The starting design was a 71-residue minibinder lying against Sm D2, a small nuclear ribonucleoprotein of Schizosaccharomyces pombe.

Target sequence: MADLVDKPRSELSEIELARLEEYEFSAGPLSVLQQAVKNHDQVLINCRNNKKLLARVKAFDRHSNMVLENVKEMWTEKKRTASGKKGKAINKDRFISKMFLRGDGVVLVVRIPSA

Starting binder sequence: PRPASTIVNKDNPDEVNKAILEVAREFKGLKLRFLIEVEEEVFEEVRRFLERKLSGLGKNVSYEVFKRRPQ

Computed backbone of the complex, before any changes:
Amino acid sequence: MADLVDKPRSELSEIELARLEEYEFSAGPLSVLQQAVKNHDQVLINCRNNKKLLARVKAFDRHSNMVLENVKEMWTEKKRTASGKKGKAINKDRFISKMFLRGDGVVLVVRIPSA
Amino acid sequence: PRPASTIVNKDNPDEVNKAILEVAREFKGLKLRFLIEVEEEVFEEVRRFLERKLSGLGKNVSYEVFKRRPQ
Repeated sequence: MADLVDKPRSELSEIELARLEEYEFSAGPLSVLQQAVKNHDQVLINCRNNKKLLARVKAFDRHSNMVLENVKEMWTEKKRTASGKKGKAINKDRFISKMFLRGDGVVLVVRIPSA
Repeated sequence: PRPASTIVNKDNPDEVNKAILEVAREFKGLKLRFLIEVEEEVFEEVRRFLERKLSGLGKNVSYEVFKRRPQ
């Protein structure tokens, strides 16, 4: 398996690609998403646009593109005070029933195990 | 219970460290396992940096650094 991990994907046969993908989903960073789907766990996702998503993962691929359900999107905003100075941060959120998230926007994924 | 597992997809060691500390603070009391994927060119730099910075996080935090493969 280690020899397949070090090769460019363009050099791998169809069988070798299937074995590599199985390994990546079981032992690599993508195992977090695989376990979240399998166990129906929530995930907390930090995105590059400074938003956090609390959601369930319906589907994902090896690029961390994801179909998410029951999403609570969370972020903060700074408001100016009447004096014009930087005010306190205000927490905002919204609900999204289903969304697609591009993997290139993903910074951090925390799988929250169920009790 | 199973540990909360985390993907970290950053190449900047300070940003990786900040993300790990934020999660560890937010989820105190849980076992945390961080799976950190970085470009091959910075792999050794990030691994050495995190060894220095994360040695004090205690028994509930573990991490493993992976080389990101070309697509």

The binder's first strand paired with a target strand, with Ser5, Ile7 and the adjoining Asn9 making backbone hydrogen bonds to target Arg111, Val109 and Val107. Binder Thr6, Val23 and Phe27 covered the patch around target Leu108 and Val110, while binder Ile7, Leu35 and Phe66 gathered around target Pro29. All structures and binding outcomes here were predicted by computer from a modelled interface, and none was measured.

The first mutant changed lysine 10 to tryptophan, in a loop where the lysine had rested on target Val107, close to Arg48. The replacement was predicted to improve binding, and this mutant became the parent sequence, the basis for further changes. Trp10 found no lasting contact, but neighboring Asn9 gained contacts with target Arg48 and the Gly103 backbone. The benefit may have come from removing a positive charge beside the arginine.

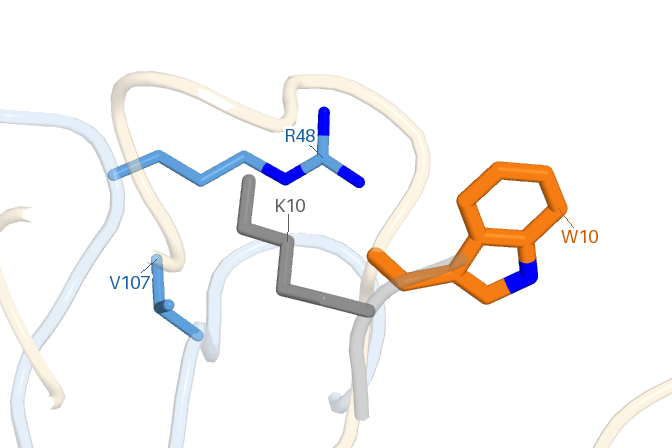
Lysine 10 to tryptophan beside target Arg48 and Val107, with the old side chain gray, the new one orange and target residues blue. In every panel, a dashed line is a polar contact in that particular model; the text goes by what most predictions agree on, which may be fewer bonds.

The next mutant combined threonine 6 to valine, isoleucine 7 to leucine and phenylalanine 66 to tyrosine. In the parent sequence the first strand had slipped, placing Thr6 on target Pro29 and Val32, and Ile7 on Leu108; loop residue Phe66 lay along target Ala27 to Pro29. This mutant was predicted to bind more tightly and was carried forward. The strand regained its original alignment, with Val6 on target Leu108 and Val110, and Leu7 among Pro29, Val32, Leu33 and Val109. Tyr66 stayed on target Gly28 and Pro29. Nonpolar side chains on both faces of the strand probably suited these greasy patches, though no single replacement could be credited.

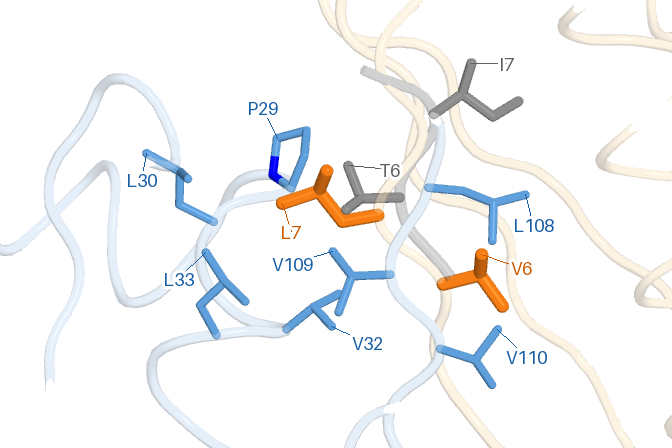
Isoleucine 7 to leucine and threonine 6 to valine near target Pro29, Val32, Leu108 and Val110, with the old binder overlaid on the new pose.

Asparagine 9 to tryptophan, tyrosine 66 to glutamine and glutamine 71 to tyrosine followed, all in loops. Asn9 had hydrogen-bonded to the backbone of target Val106 and Val107, Tyr66 had covered Gly28 and Pro29, and Gln71 had only grazed the target. The set was computed to be strongly unfavorable and was dropped. Trp9 reached target Ser64, Leu108 and Val109, and Tyr71 met Arg62 and His63, but Gln66 lost Gly28 and binder Leu7 lost its packing against Val109. The bulky indole may have crowded the strand pairing despite the added contacts.

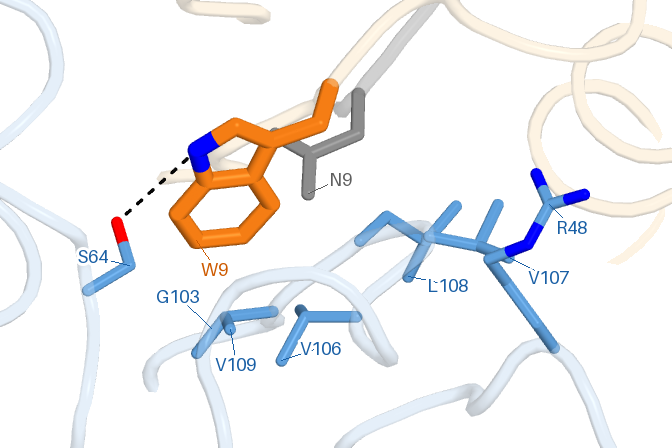
Asparagine 9 to tryptophan among target Ser64 and Val106 through Val109.

Isoleucine 36 to valine shortened a loop residue that had no steady hold on the target. Predicted binding was essentially unchanged, so the parent sequence stayed. Val36 merely brushed target Pro29, suggesting that the missing methyl group mattered little.

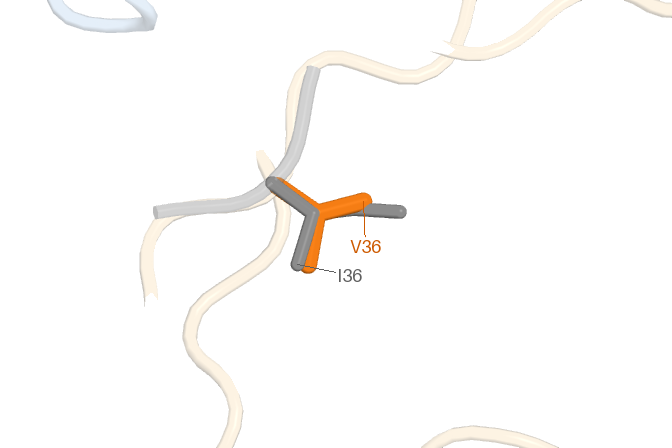
Isoleucine 36 to valine, with no target residue near enough to draw.

In the first helix, alanine 19 to tyrosine was paired with glutamate 26 to tyrosine. Ala19 had sat against target Leu108, and Glu26 had skimmed Leu44. The pair was computed to be neutral and was not kept. Tyr19 added contacts with target Asn46 and Val107 and a hydrogen bond to Asn50, while Tyr26 had no stable partner. The contacts did not explain the lack of gain.

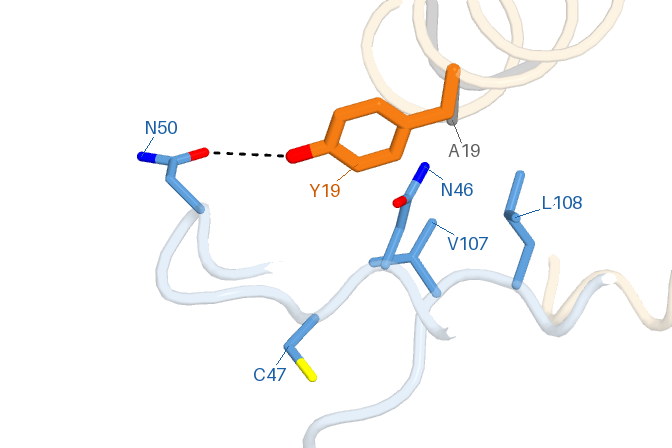
Alanine 19 to tyrosine near target Asn46, Asn50, Val107 and Leu108.

Another mutant carried valine 6 to tyrosine, glutamate 22 to isoleucine and arginine 69 to alanine. Val6 had lain on target Leu108 and Val110, and helical Glu22 had formed a salt bridge with Lys52. Arg69, in the tail, had bonded to target Glu24 and the backbone of Leu4, Val5 and Lys7. Together the replacements were predicted to weaken binding severely, and they were discarded. The modelled placement was too uncertain to read contacts from. A large ring in the paired strand and the loss of salt bridges were both plausible causes.

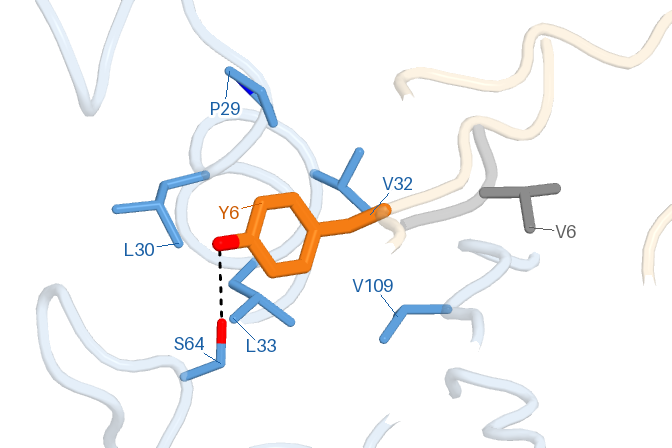
Valine 6 to tyrosine with target Pro29, Val32, Leu33 and Val109, the old binder superimposed on the new pose.

Serine 5 to glutamate and asparagine 9 to valine altered both ends of the paired segment. Beyond their backbone pairing, Ser5 had hydrogen-bonded to target Arg111, and Asn9 to the Val106 backbone. The combination was predicted to strengthen binding and became the parent sequence. Glu5 formed a salt bridge with target Arg111, Val9 nestled against Val106, and both preserved the pairing. Either the matched charge or the compact nonpolar side chain could have helped.

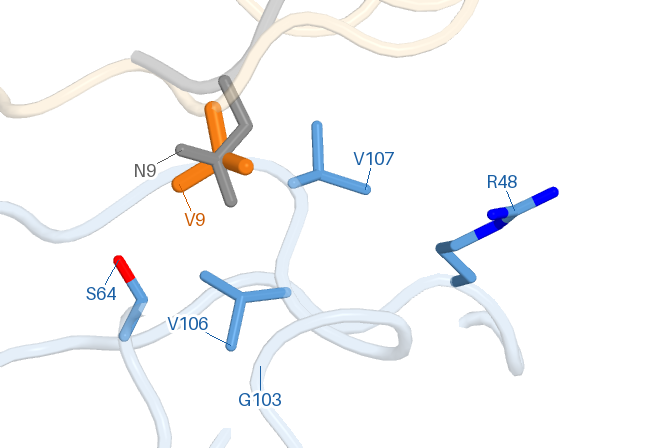
Asparagine 9 to valine near target Ser64, Val106 and Val107.

Aspartate 11 to tyrosine came with arginine 69 to valine. Loop residue Asp11 had formed a salt bridge with target Arg48, while Arg69 still held Glu24 and the target's N-terminal backbone. This mutant was predicted to bind about as well as the parent sequence and was set aside. Tyr11 lay against target Arg48, Val106 and Val107, hydrogen-bonding to the valines' backbone, whereas Val69 touched only Glu24. Gains at one site may have offset losses at the other.

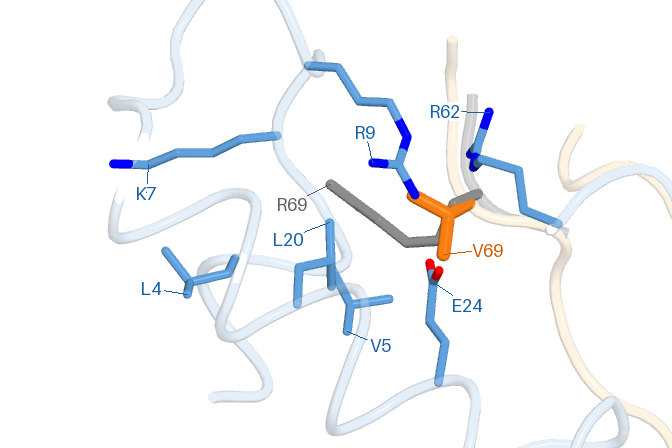
Arginine 69 to valine near target Leu4, Val5, Lys7 and Glu24.

Next came arginine 2 to leucine and leucine 7 to isoleucine. Arg2, near the binder's N terminus, had scarcely reached target Pro113, and Leu7 had occupied the patch of Pro29, Val32, Leu33 and Val109. The pair was predicted to impair binding and was not retained. Leu2 settled on target Pro113 and Ile7 kept the same partners as leucine, while binder Glu37 lost Pro29. Isoleucine, which branches nearer the backbone, may have fitted less well, but the contacts gave no clear cause.

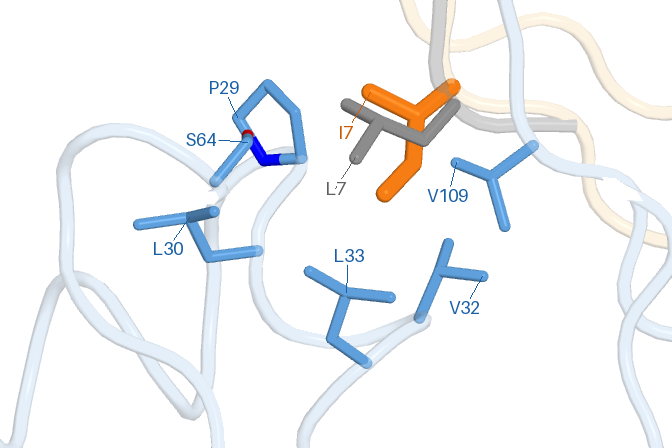
Leucine 7 to isoleucine among target Pro29, Val32, Leu33 and Val109.

Proline 70 to glutamate changed a tail residue in glancing contact with target Arg9. It made no appreciable difference to computed binding, and proline stayed. Glu70 remained at the fringe of target Arg9 and Arg62, probably too loosely placed to profit from their opposite charge.

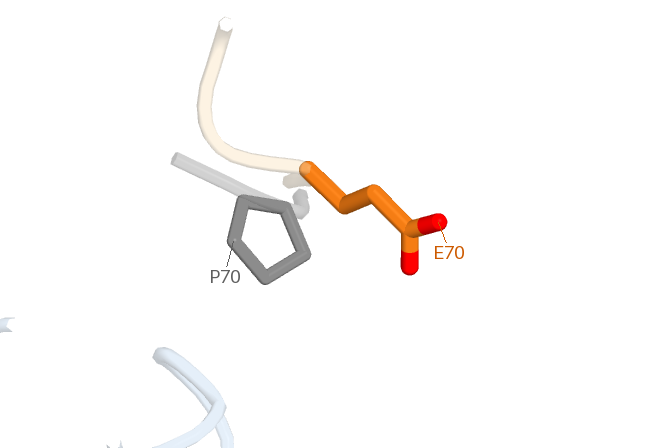
Proline 70 to glutamate, with no target residue close enough to show.

Valine 6 to methionine was then tried alone, at the strand position facing target Leu108 and Val110. The mutant was predicted to bind far more weakly, so valine remained. Met6 touched the same residues, but binder Val23 lost target Val110, Phe27 lost Leu44, and Glu26 lost a salt bridge to Lys52. The longer side chain likely propped the binder's helix away from the target, illustrating how a residue can keep its own contacts while spoiling those of its neighbors.

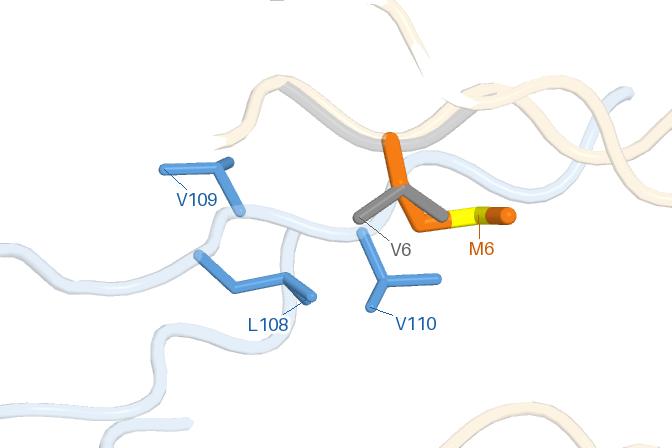
Valine 6 to methionine against target Leu108, Val109 and Val110.

Alanine 4 to tyrosine, tryptophan 10 to tyrosine and glutamate 39 to threonine were made together. Ala4, at the start of the strand, had touched target Ile112, and neither loop residue had a regular partner. The set was predicted to boost binding slightly and was adopted. Tyr4 spread over target Val110, Ile112 and Pro113, although binder Phe27 lost Ile112. Tyr10 and Thr39 made no persistent contact, leaving the broader cover by Tyr4 as a plausible but unisolated cause.

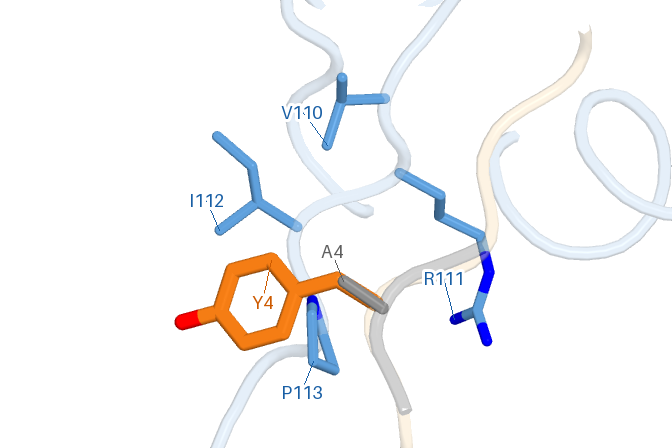
Alanine 4 to tyrosine beside target Val110 through Pro113.

A further mutant combined glutamate 5 to lysine, leucine 7 to isoleucine and tyrosine 10 to arginine. Glu5 had paired with target Arg111, Leu7 had filled its nonpolar patch, and Tyr10 had been unengaged. These replacements were predicted to diminish binding, and the parent sequence stood. Lys5 touched target Val32 but forfeited the salt bridge, and Ile7 kept leucine's partners. Arg10 bonded to the backbone of target Gly103 and Val106 while bringing positive charge back beside Arg48. Poor charge matching was a likely cost, and isoleucine may again have contributed.

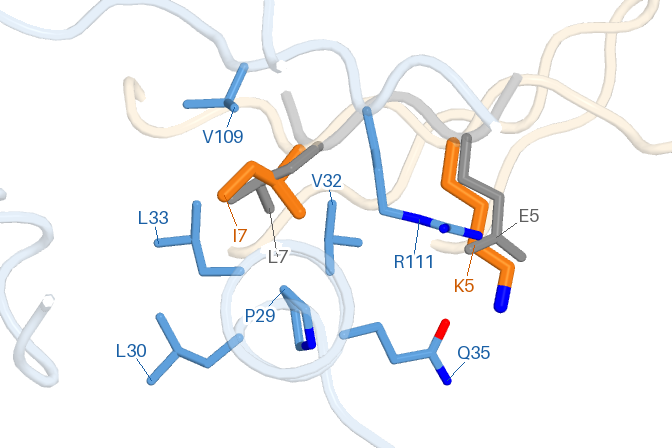
Leucine 7 to isoleucine and glutamate 5 to lysine near target Pro29, Val32, Val109 and Arg111.

Isoleucine 36 to tyrosine revisited a loop position that still lacked a consistent contact. The replacement was computed to be slightly favorable and entered the parent sequence. Tyr36 leaned on target Pro29 and the binder shifted, bringing Val9 to target Ser64 and letting Tyr10 hydrogen-bond to Arg48 and the Val107 backbone. Some packing on target Leu108, Val109 and Ile112 was lost. The ring apparently spanned a gap that isoleucine and valine could not fill, though the gain may also have come from the shift.

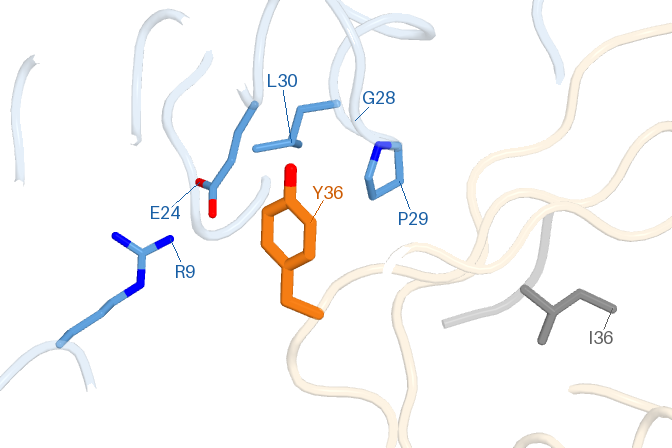
Isoleucine 36 to tyrosine near target Gly28, Pro29 and Leu30, with the old binder overlaid on the new pose.

Arginine 47 to lysine, in the second helix, was combined with valine 65 to phenylalanine, in a loop. Neither old residue had steadily engaged the target. The mutant was predicted to bind slightly more tightly and was kept. The new residues were equally unengaged, and binder Phe27 lost target Leu44 and Ile112, so the contacts left this small gain unexplained.

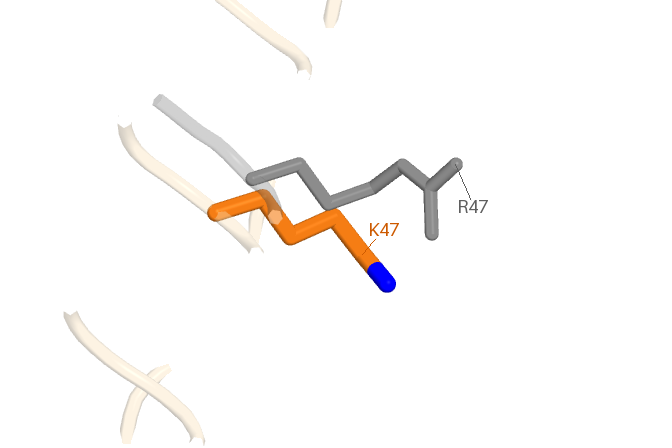
Arginine 47 to lysine, with no target residue within drawing range.

That mutant was the best design overall, with a confidently modelled interface and much stronger predicted binding than the start. It carried Tyr4, Glu5, Val6, Leu7, Val9, Tyr10, Tyr36, Thr39, Lys47, Phe65 and Tyr66.

Final binder sequence: PRPYEVLVVYDNPDEVNKAILEVAREFKGLKLRFLYEVTEEVFEEVKRFLERKLSGLGKNVSYEFYKRRPQ

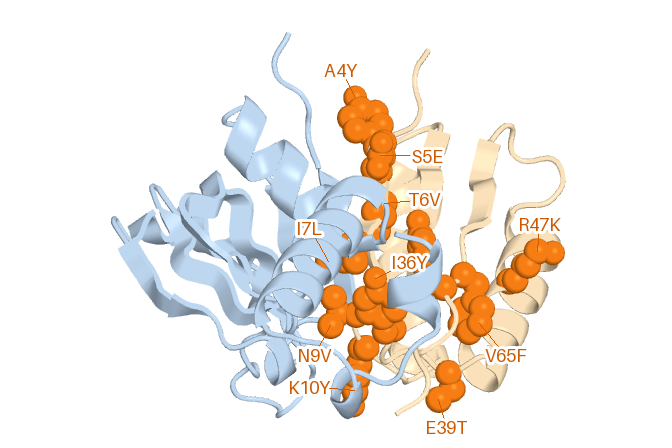
The whole final complex, with the target pale blue, the binder pale orange and side chains that differ from the start as orange spheres.

The predictions favored a binder strand paired along target Val107 to Arg111, with side chains matched to each site. That meant glutamate at binder position 5 for target Arg111, compact valine at 6 for Leu108 and Val110, leucine at 7 for Pro29, Val32 and Leu33, and a small nonpolar residue at 9 for Val106. Around this core, the favored design placed aromatic rings at position 4 by target Pro113, at 10 by Arg48, and at 36 and 66 by Pro29. It also retained a nonpolar helix face over target Leu108 and Val110, Glu22 opposite target Lys52, and Arg69 against the target's N-terminal backbone.

The clearest thing to avoid was a longer side chain at position 6. Bulk at 9, isoleucine at 7 and positive charge at 5 or 10 also accompanied weaker predicted binding, although most of that evidence came from combined replacements.